# Exploring a nanobody interface with an A/B barrel protein

The target is a stress-response A/B barrel domain-containing protein from Pleosporomycetidae fungi, possibly represented here by a single domain.

Target sequence: MASPVVRLTLFKIPDPQDIDYLVAKFSTIQTDAVKVPAKPYIFAASTSKLHEEPRNQGYTVVARIIFHSMADMEYYDKECPAHAAIKEAGKGKATEPPLIVSMDANPAEAKRMMAMLKETYGDDGEGGKV

Starting nanobody: QVQLQESGGGLVQAGGSLRLSCAASAANVIFLHAGWYRQAPGKERAAAAAASRSGYTVAADSVKGRFTISRDNAKNTVYLQMNSLKPEDTAVYYCAATVPRPPGRRYWGQGTQVTVSS

Predicted starting complex, target first:
């Protein structure tokens, strides 16, 4: 059974203006991300500035992206031009490489996402022709 | 109900160029991702290129460097510039686009023939 994959990327960006810039660059990633074939492959994306917290260990920004699959997350990492543009925009702004973690969506999220995927890509609504 | 219509196909000599267009029948439709596919005689339909609404593009390895997808969101139109055409590019070319509502629903055009002669 395919499972949606949740990815968190945390950045150590100290400059408030750079924080706001990166958050803005991420704000359209769900619709900017493109692959062949021309289908969306991100269920949801949000990126936020983190509240100050002594236990943050210097992290200041988190991007949370839910992919349709592990393969789509790998494509996002290695080949997606929209993600490549974000990497370029953030170059030199973080004090170290981002922390990246990923996990399967929990059962409730997976159920919602699979229902949304069926509604979206189910053959009932496709106008596909050869 | 949205219809996509391709145009710009035809007969061209090897080494030549063509520009395909794909326009929506309805003015108020927003396309998120748009792409071009092709089906050669005896082959399965394959994706050639795709573009996001904001203009990020990708192309299949077989056409990279020769085909360029673009879009004009104001005209709700998607283009495929095809350069350095080869006989193996002969195919029916289809456009396809996805919409936000329902999320990810995809519409297809009827296709336009491109024939590349040697």
């Amino acid at each position: 059974m395919a499972s949606p994959v949740v990815r968190l990327t945390l950045f150590k960006i100290p400059d408030p203006q750079d924080i706001d810039y990166l958050v803005a660059k991420f704000s359209t990633i769900q619709t900017d991300a493109v692959k062949v074939p021309a289908k969306p492959y991100i269920f949801a994306a949000s990126t936020s500035k983190l509240h100050e917290e002594p236990r943050n260990q210097g992290y200041t920004v988190v991007a949370r992206i839910i992919f349709h699959s592990m393969a789509d997350m790998e494509y996002y990492d290695k080949e997606c031009p929209a993600h490549a543009a974000i990497k370029e925009a953030g170059k030199g702004k973080a004090t170290e490489p981002p922390l990246i973690v990923s996990m399967d969506a929990n059962p409730a999220e997976a159920k919602r996402m699979m229902a949304m995927l069926k509604e979206t890509y189910g053959d009932d609504g496709e106008g596909g022709k050869v | 109900q949205v219809q996509l219509q391709e145009s710009g196909g035809g007969l061209v000599q090897a080494g030549g160029s063509l520009r395909l267009s794909c326009a929506a029948s309805a003015a108020n439709v927003i396309f998120l991702h748009a792409g071009w596919y092709r089906q050669a005689p005896g082959k399965e339909r394959a994706a050639a290129a795709a573009a996001s609404r904001s203009g990020y593009t990708v192309a299949a390895d077989s056409v990279k460097g020769r085909f360029t997808i673009s879009r004009d969101n104001a005209k709700n139109t998607v283009y495929l510039q095809m350069n350095s055409l080869k006989p193996e590019d002969t195919a029916v070319y289809y456009c396809a686009a996805t919409v936000p509502r329902p999320p990810g629903r995809r519409y297809w055009g009827q296709g336009t023939q491109v024939t590349v002669s040697s």

The site spans target residues T31 to P40, mostly a loop, along with helical patches around P81 and T120 and a loop around G128. Numbering runs sequentially along each chain, without an antibody scheme, and residues are the binder's unless assigned to the target.

All structures and binding effects come from computer modelling, not measurement. Each mutant is compared with the parent, the best design so far.

## A50I/Y56F

What follows from enlarging one CDR2 residue and removing another's hydroxyl?

Predicted affinity falls sharply, and the starting design remains the parent. There, A50 rests against target A38, and Y56 against target D32, P81, A82 and A85. The mutant cannot be placed reliably, and either replacement could be responsible.

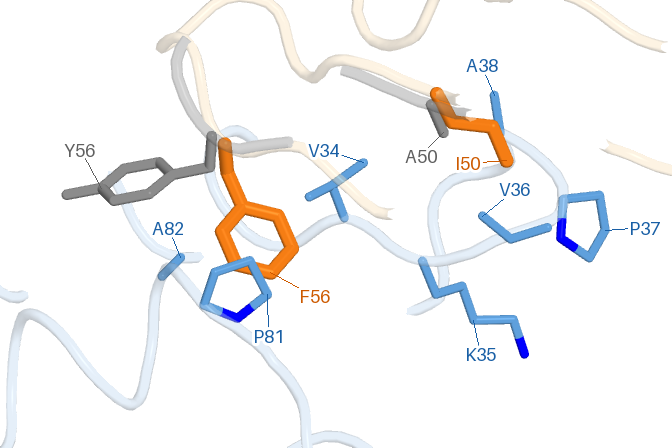
A50I/Y56F on the parent's pose, with old side chains gray, new ones orange and target residues, including A38, P81 and A82, blue. The close-ups each come from a single predicted structure, whose polar contacts are dashed; the text counts only contacts that most of the models share.

## S54G

Does this CDR2 serine need its side chain?

Predicted binding is essentially unchanged, so the parent stays. The hydrogen bond to target D32 disappears, as does one from H33 to the backbone of target T31, suggesting that neither contributes much.

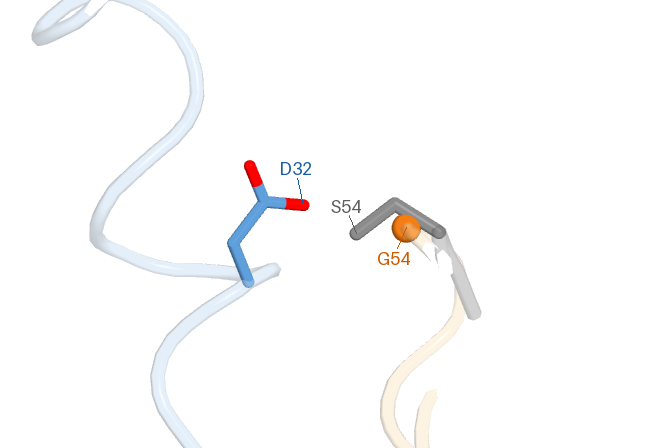
S54G beside target D32.

## H33I/S54G/P103R

What if that glycine comes with replacements in CDR1 and CDR3?

The combination is predicted to improve binding and becomes the parent. I33 gives up histidine's hydrogen bonds to the backbone of target T31 and A33, but keeps target V34, A38 and P40 and adds K39. R103 loses proline's backbone hydrogen bond to target T120, G54 only grazes the target, and R106 gains contact with target Y121. Isoleucine plausibly suits the largely nonpolar loop, though its effect is not isolated.

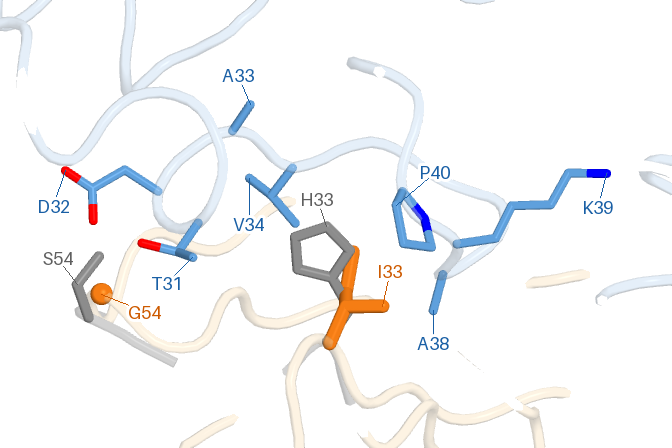
H33I and S54G with target T31 to V34 and A38 to P40.

## Y56A

Can alanine stand in for the CDR2 tyrosine?

This replacement is predicted to impair binding severely and is dropped. No dependable complex emerges. The ring bridges target D32 and the helix carrying P81, A82 and A85, a span that a methyl group probably cannot cover.

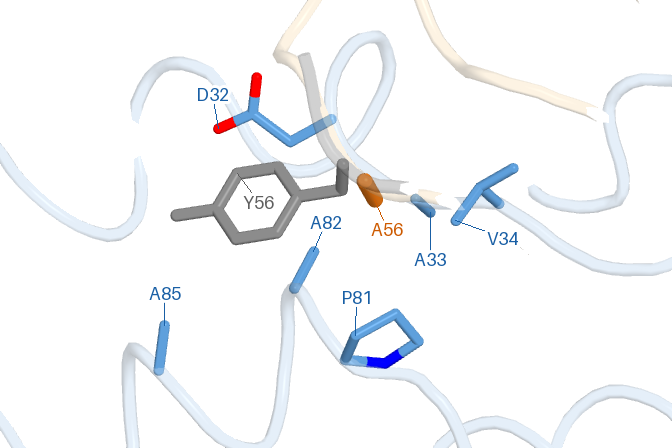
Y56A on the parent's pose, near target D32, P81, A82 and A85.

## S52N

How does a larger polar residue fare at this CDR2 position?

Predicted affinity falls steeply, so serine stays. S52 hydrogen-bonds to the backbone of target D32 and nestles against target D32 and V34. The mutant has no reliable pose, perhaps because asparagine is too long for that geometry.

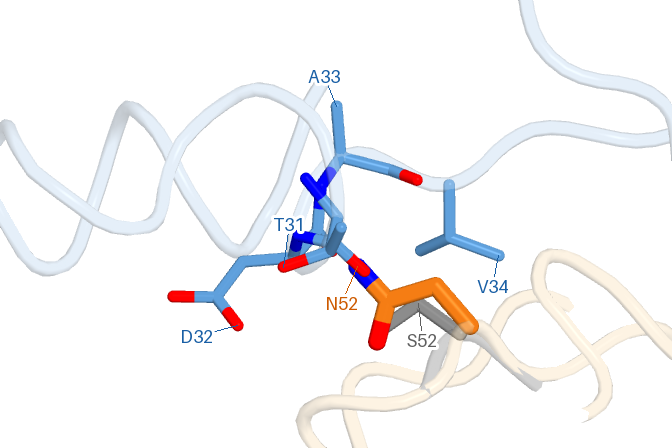
S52N on the parent's pose, beside target T31 to V34.

## G54Y/R105T/R106K

What comes of adding a CDR2 ring while replacing two CDR3 arginines?

The result is a large fall in predicted affinity, and the parent stands. G54 lies at the edge of target T31 and D32, R105 brushes target T120, and R106 leans on target Y121 near the like-charged target K39. Without a trustworthy mutant structure, the cause is unresolved.

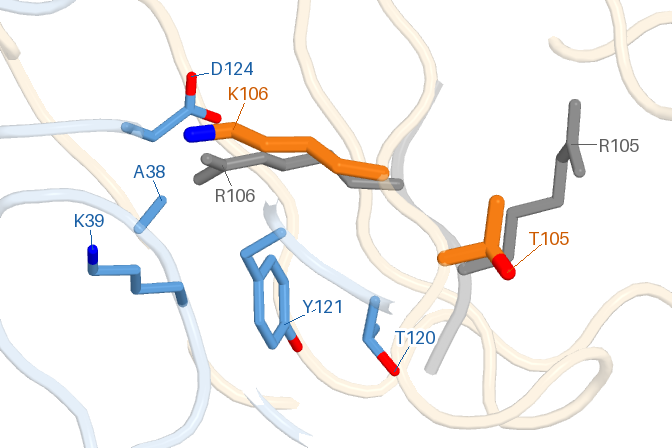
R105T and R106K on the parent's pose, near target K39, T120 and Y121.

## S52Y

Is there room for an aromatic ring at position 52?

Tyrosine is predicted to impair binding greatly and is not kept. The model finds no convincing placement. A ring probably crowds the spot where serine meets target D32 and V34.

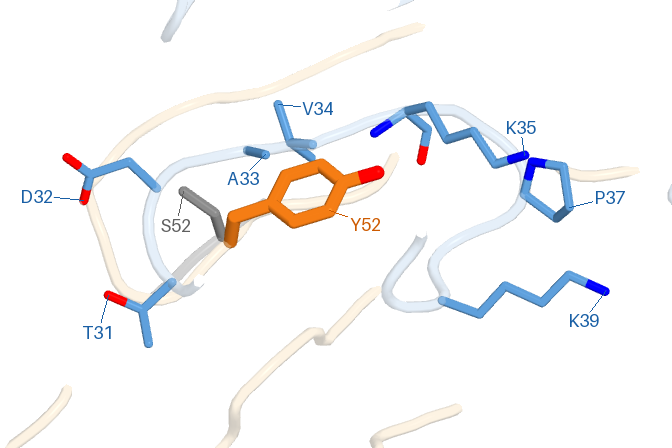
S52Y on the parent's pose, near target T31 to K35.

## A50K/S52D

How do two charges in CDR2 affect binding?

Predicted affinity falls far below the parent's, and both are discarded. The mutant's pose is uncertain. Burying charges where alanine meets target A38 and serine meets the acidic target D32 could be costly at either position.

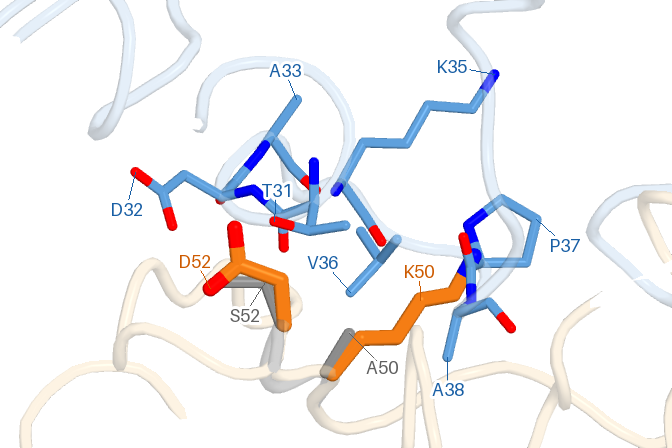
A50K/S52D on the parent's pose, near target D32, V36 and A38.

## G104Y

What happens when a CDR3 glycine becomes tyrosine?

Predicted affinity rises, giving a new parent. Glycine hardly reaches target T120, whereas tyrosine lies against both target M116 and T120. T98 also gains a hydrogen bond to target Y121, and R103 a salt bridge to target E119. The ring may help seat CDR3 along this helix.

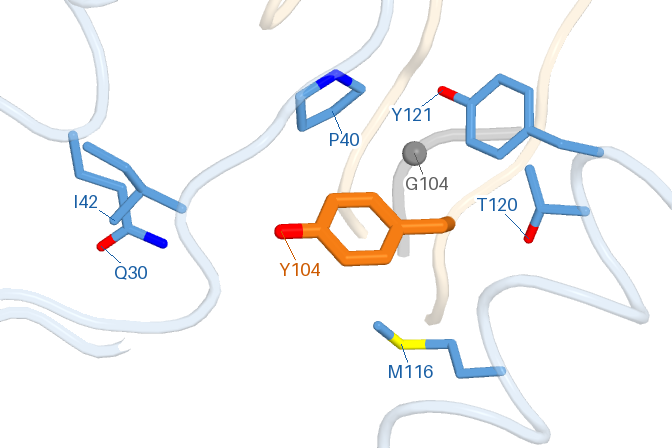
G104Y with target M116, T120 and Y121.

## T57A/R106Q

What about trimming a CDR2 threonine and removing a CDR3 charge?

The pair is predicted to improve binding and is carried forward. Position 57 remains marginal, near target V34 and P81. Q106 keeps arginine's contact with target Y121 and adds a hydrogen bond to the backbone of target G128. That bond may help, but the two effects are not separated.

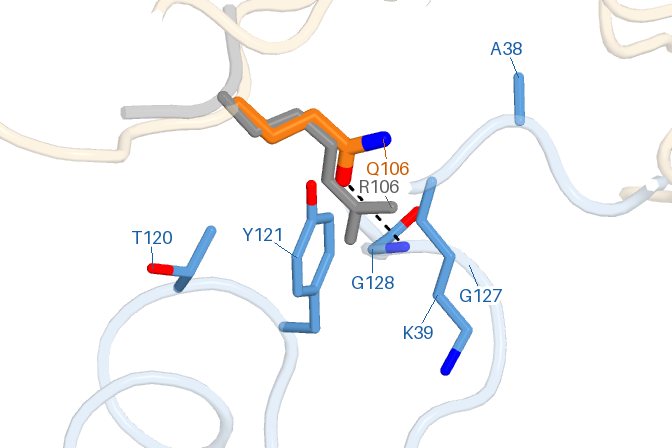
R106Q with target K39, Y121 and G128.

## I33V/A50L

Can bulk be shifted from CDR1 to CDR2?

Predicted affinity falls heavily, leaving the parent in place. I33 and A50 both touch target A38 in the parent, while the mutant has no well-defined pose. Leucine may overfill that space, although valine's shorter reach could also matter.

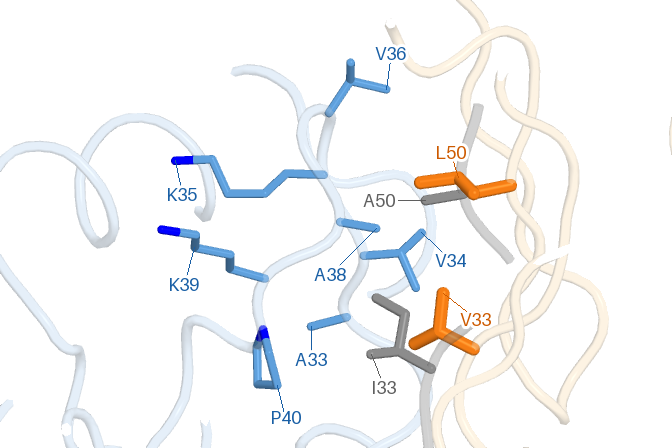
I33V/A50L with target V34, A38, K39 and P40.

## G35F/T98V

How do more hydrophobic residues in CDR1 and CDR3 perform?

Together they are predicted to impair binding strongly, and the parent is retained. F35 presses on target A38, which glycine scarcely reaches. V98 contacts target Y121 but loses threonine's hydrogen bond to it and its contact with target P40. Despite new CDR2 contacts, L32 loses target P40 and I33 loses target A38 and K39, suggesting that the loop is displaced.

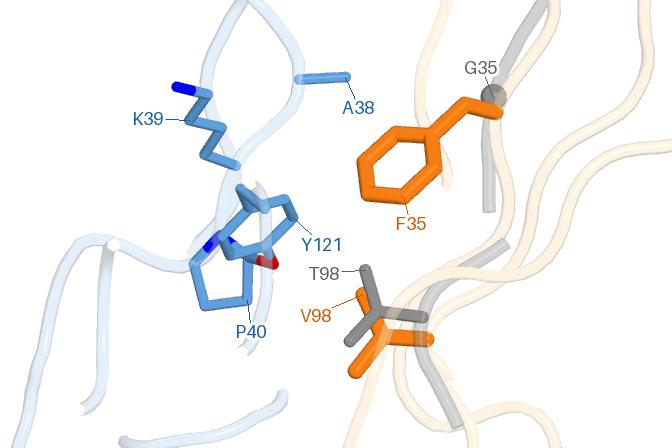
G35F/T98V with target A38, K39, P40 and Y121.

## A57T/T98V

And if V98 is paired with a return to threonine at 57?

Predicted affinity rises, and this mutant becomes the parent. T57 stays peripheral. V98 gives up the hydrogen bond but touches both target P40 and Y121, rings that plausibly suit a nonpolar neighbor. Q106 gains a backbone hydrogen bond with target T120 as Y104 loses one. This points to G35F as the likelier problem in the previous mutant.

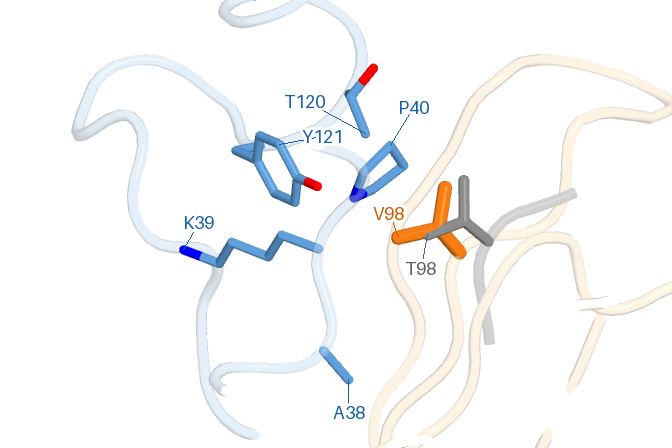
T98V with target P40, T120 and Y121.

## L32I/I33V/Y104G

What does reshaping CDR1 while removing the ring at 104 do?

Predicted affinity holds about level, and the parent is kept. I32 retains target P40 but loses T31, and V33 loses only target V34. G104 trades packing against target M116 and T120 for a backbone hydrogen bond to the latter. The contacts do not clearly explain why these losses cost so little.

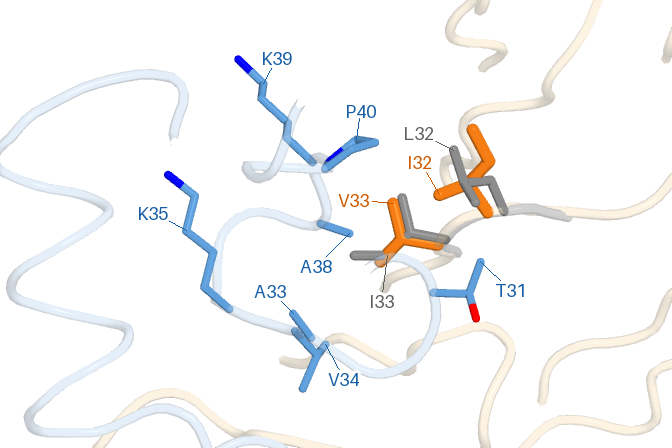
L32I and I33V with target T31, V34, A38 and P40.

## A51M

Does a longer side chain matter at this CDR2 position?

Modelled binding hardly changes, so alanine stays. Both residues only skim target V34, suggesting a minor role. Y104 loses contact with target M116 and Q106 its backbone bond with target T120, without evident cost.

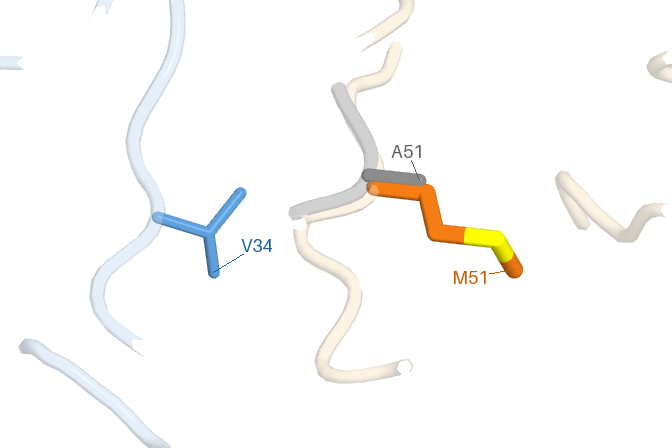
A51M beside target V34.

## S52R/Q106N

What results from arginine in CDR2 and a shorter amide in CDR3?

Predicted affinity falls drastically, and neither is adopted. In the parent, S52 bonds to target D32, and Q106 engages target T120 and Y121. No credible complex forms in the model. Earlier results at 52 make arginine the likelier cause.

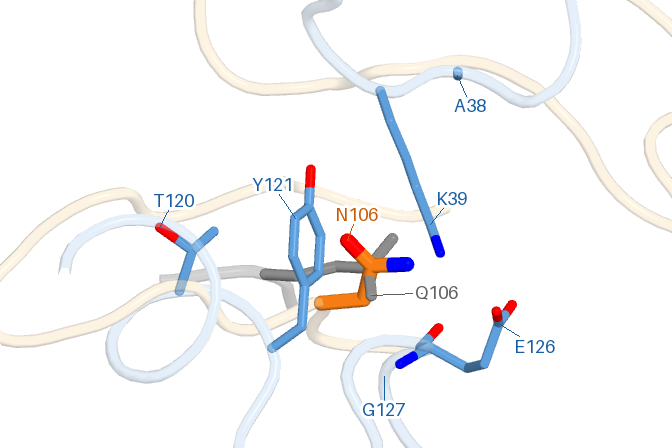
Q106N on the parent's pose, near target T120 and Y121.

## S52G

What if position 52 has no side chain?

Glycine is predicted to impair binding severely, and the parent remains. The mutant cannot be positioned with confidence. Crowding cannot explain this, so serine probably contributes through its hydrogen bond to target D32, its close fit or its influence on loop shape.

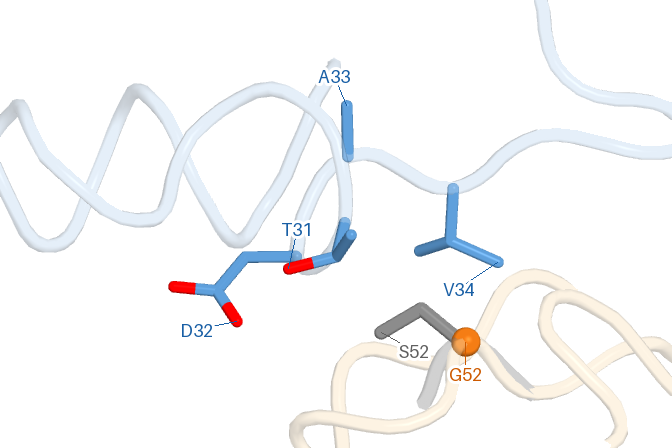
S52G on the parent's pose, beside target T31 to V34.

## The final design

The best design carries H33I/S54G/T98V/P103R/G104Y/R106Q and is predicted to bind far better than the start.

Final sequence: QVQLQESGGGLVQAGGSLRLSCAASAANVIFLIAGWYRQAPGKERAAAAAASRGGYTVAADSVKGRFTISRDNAKNTVYLQMNSLKPEDTAVYYCAAVVPRPRYRQYWGQGTQVTVSS

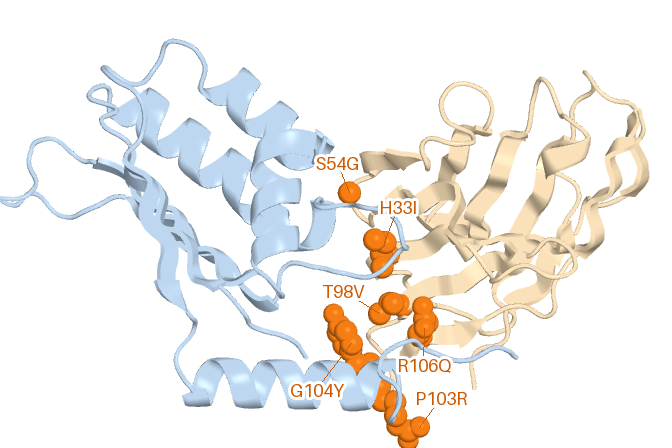
The final complex, with the target pale blue, the binder pale orange and side chains that differ from the start as orange spheres.

## What does this target want from a binder?

The predictions most clearly favor serine at 52, bonded to the backbone of target D32, and tyrosine over alanine at 56, against the target's P81 helix. The side-chain hydrogen bond at 54 appears dispensable.

Along the target's V34 to P40 loop, the favored designs present largely nonpolar surfaces through L32, I33, A50, V58 and framework Y37 and A47. Toward the target's T120 helix, they offer nonpolar V98, aromatic Y104 and neutral, polar Q106. Only Y104's predicted benefit is isolated, and even that may depend on context.

The predictions argue against replacing S52, whether with something larger or smaller, and against truncating Y56. Bulk at 35 or 50, facing target A38, also looks unfavorable, though that evidence comes only from combined replacements.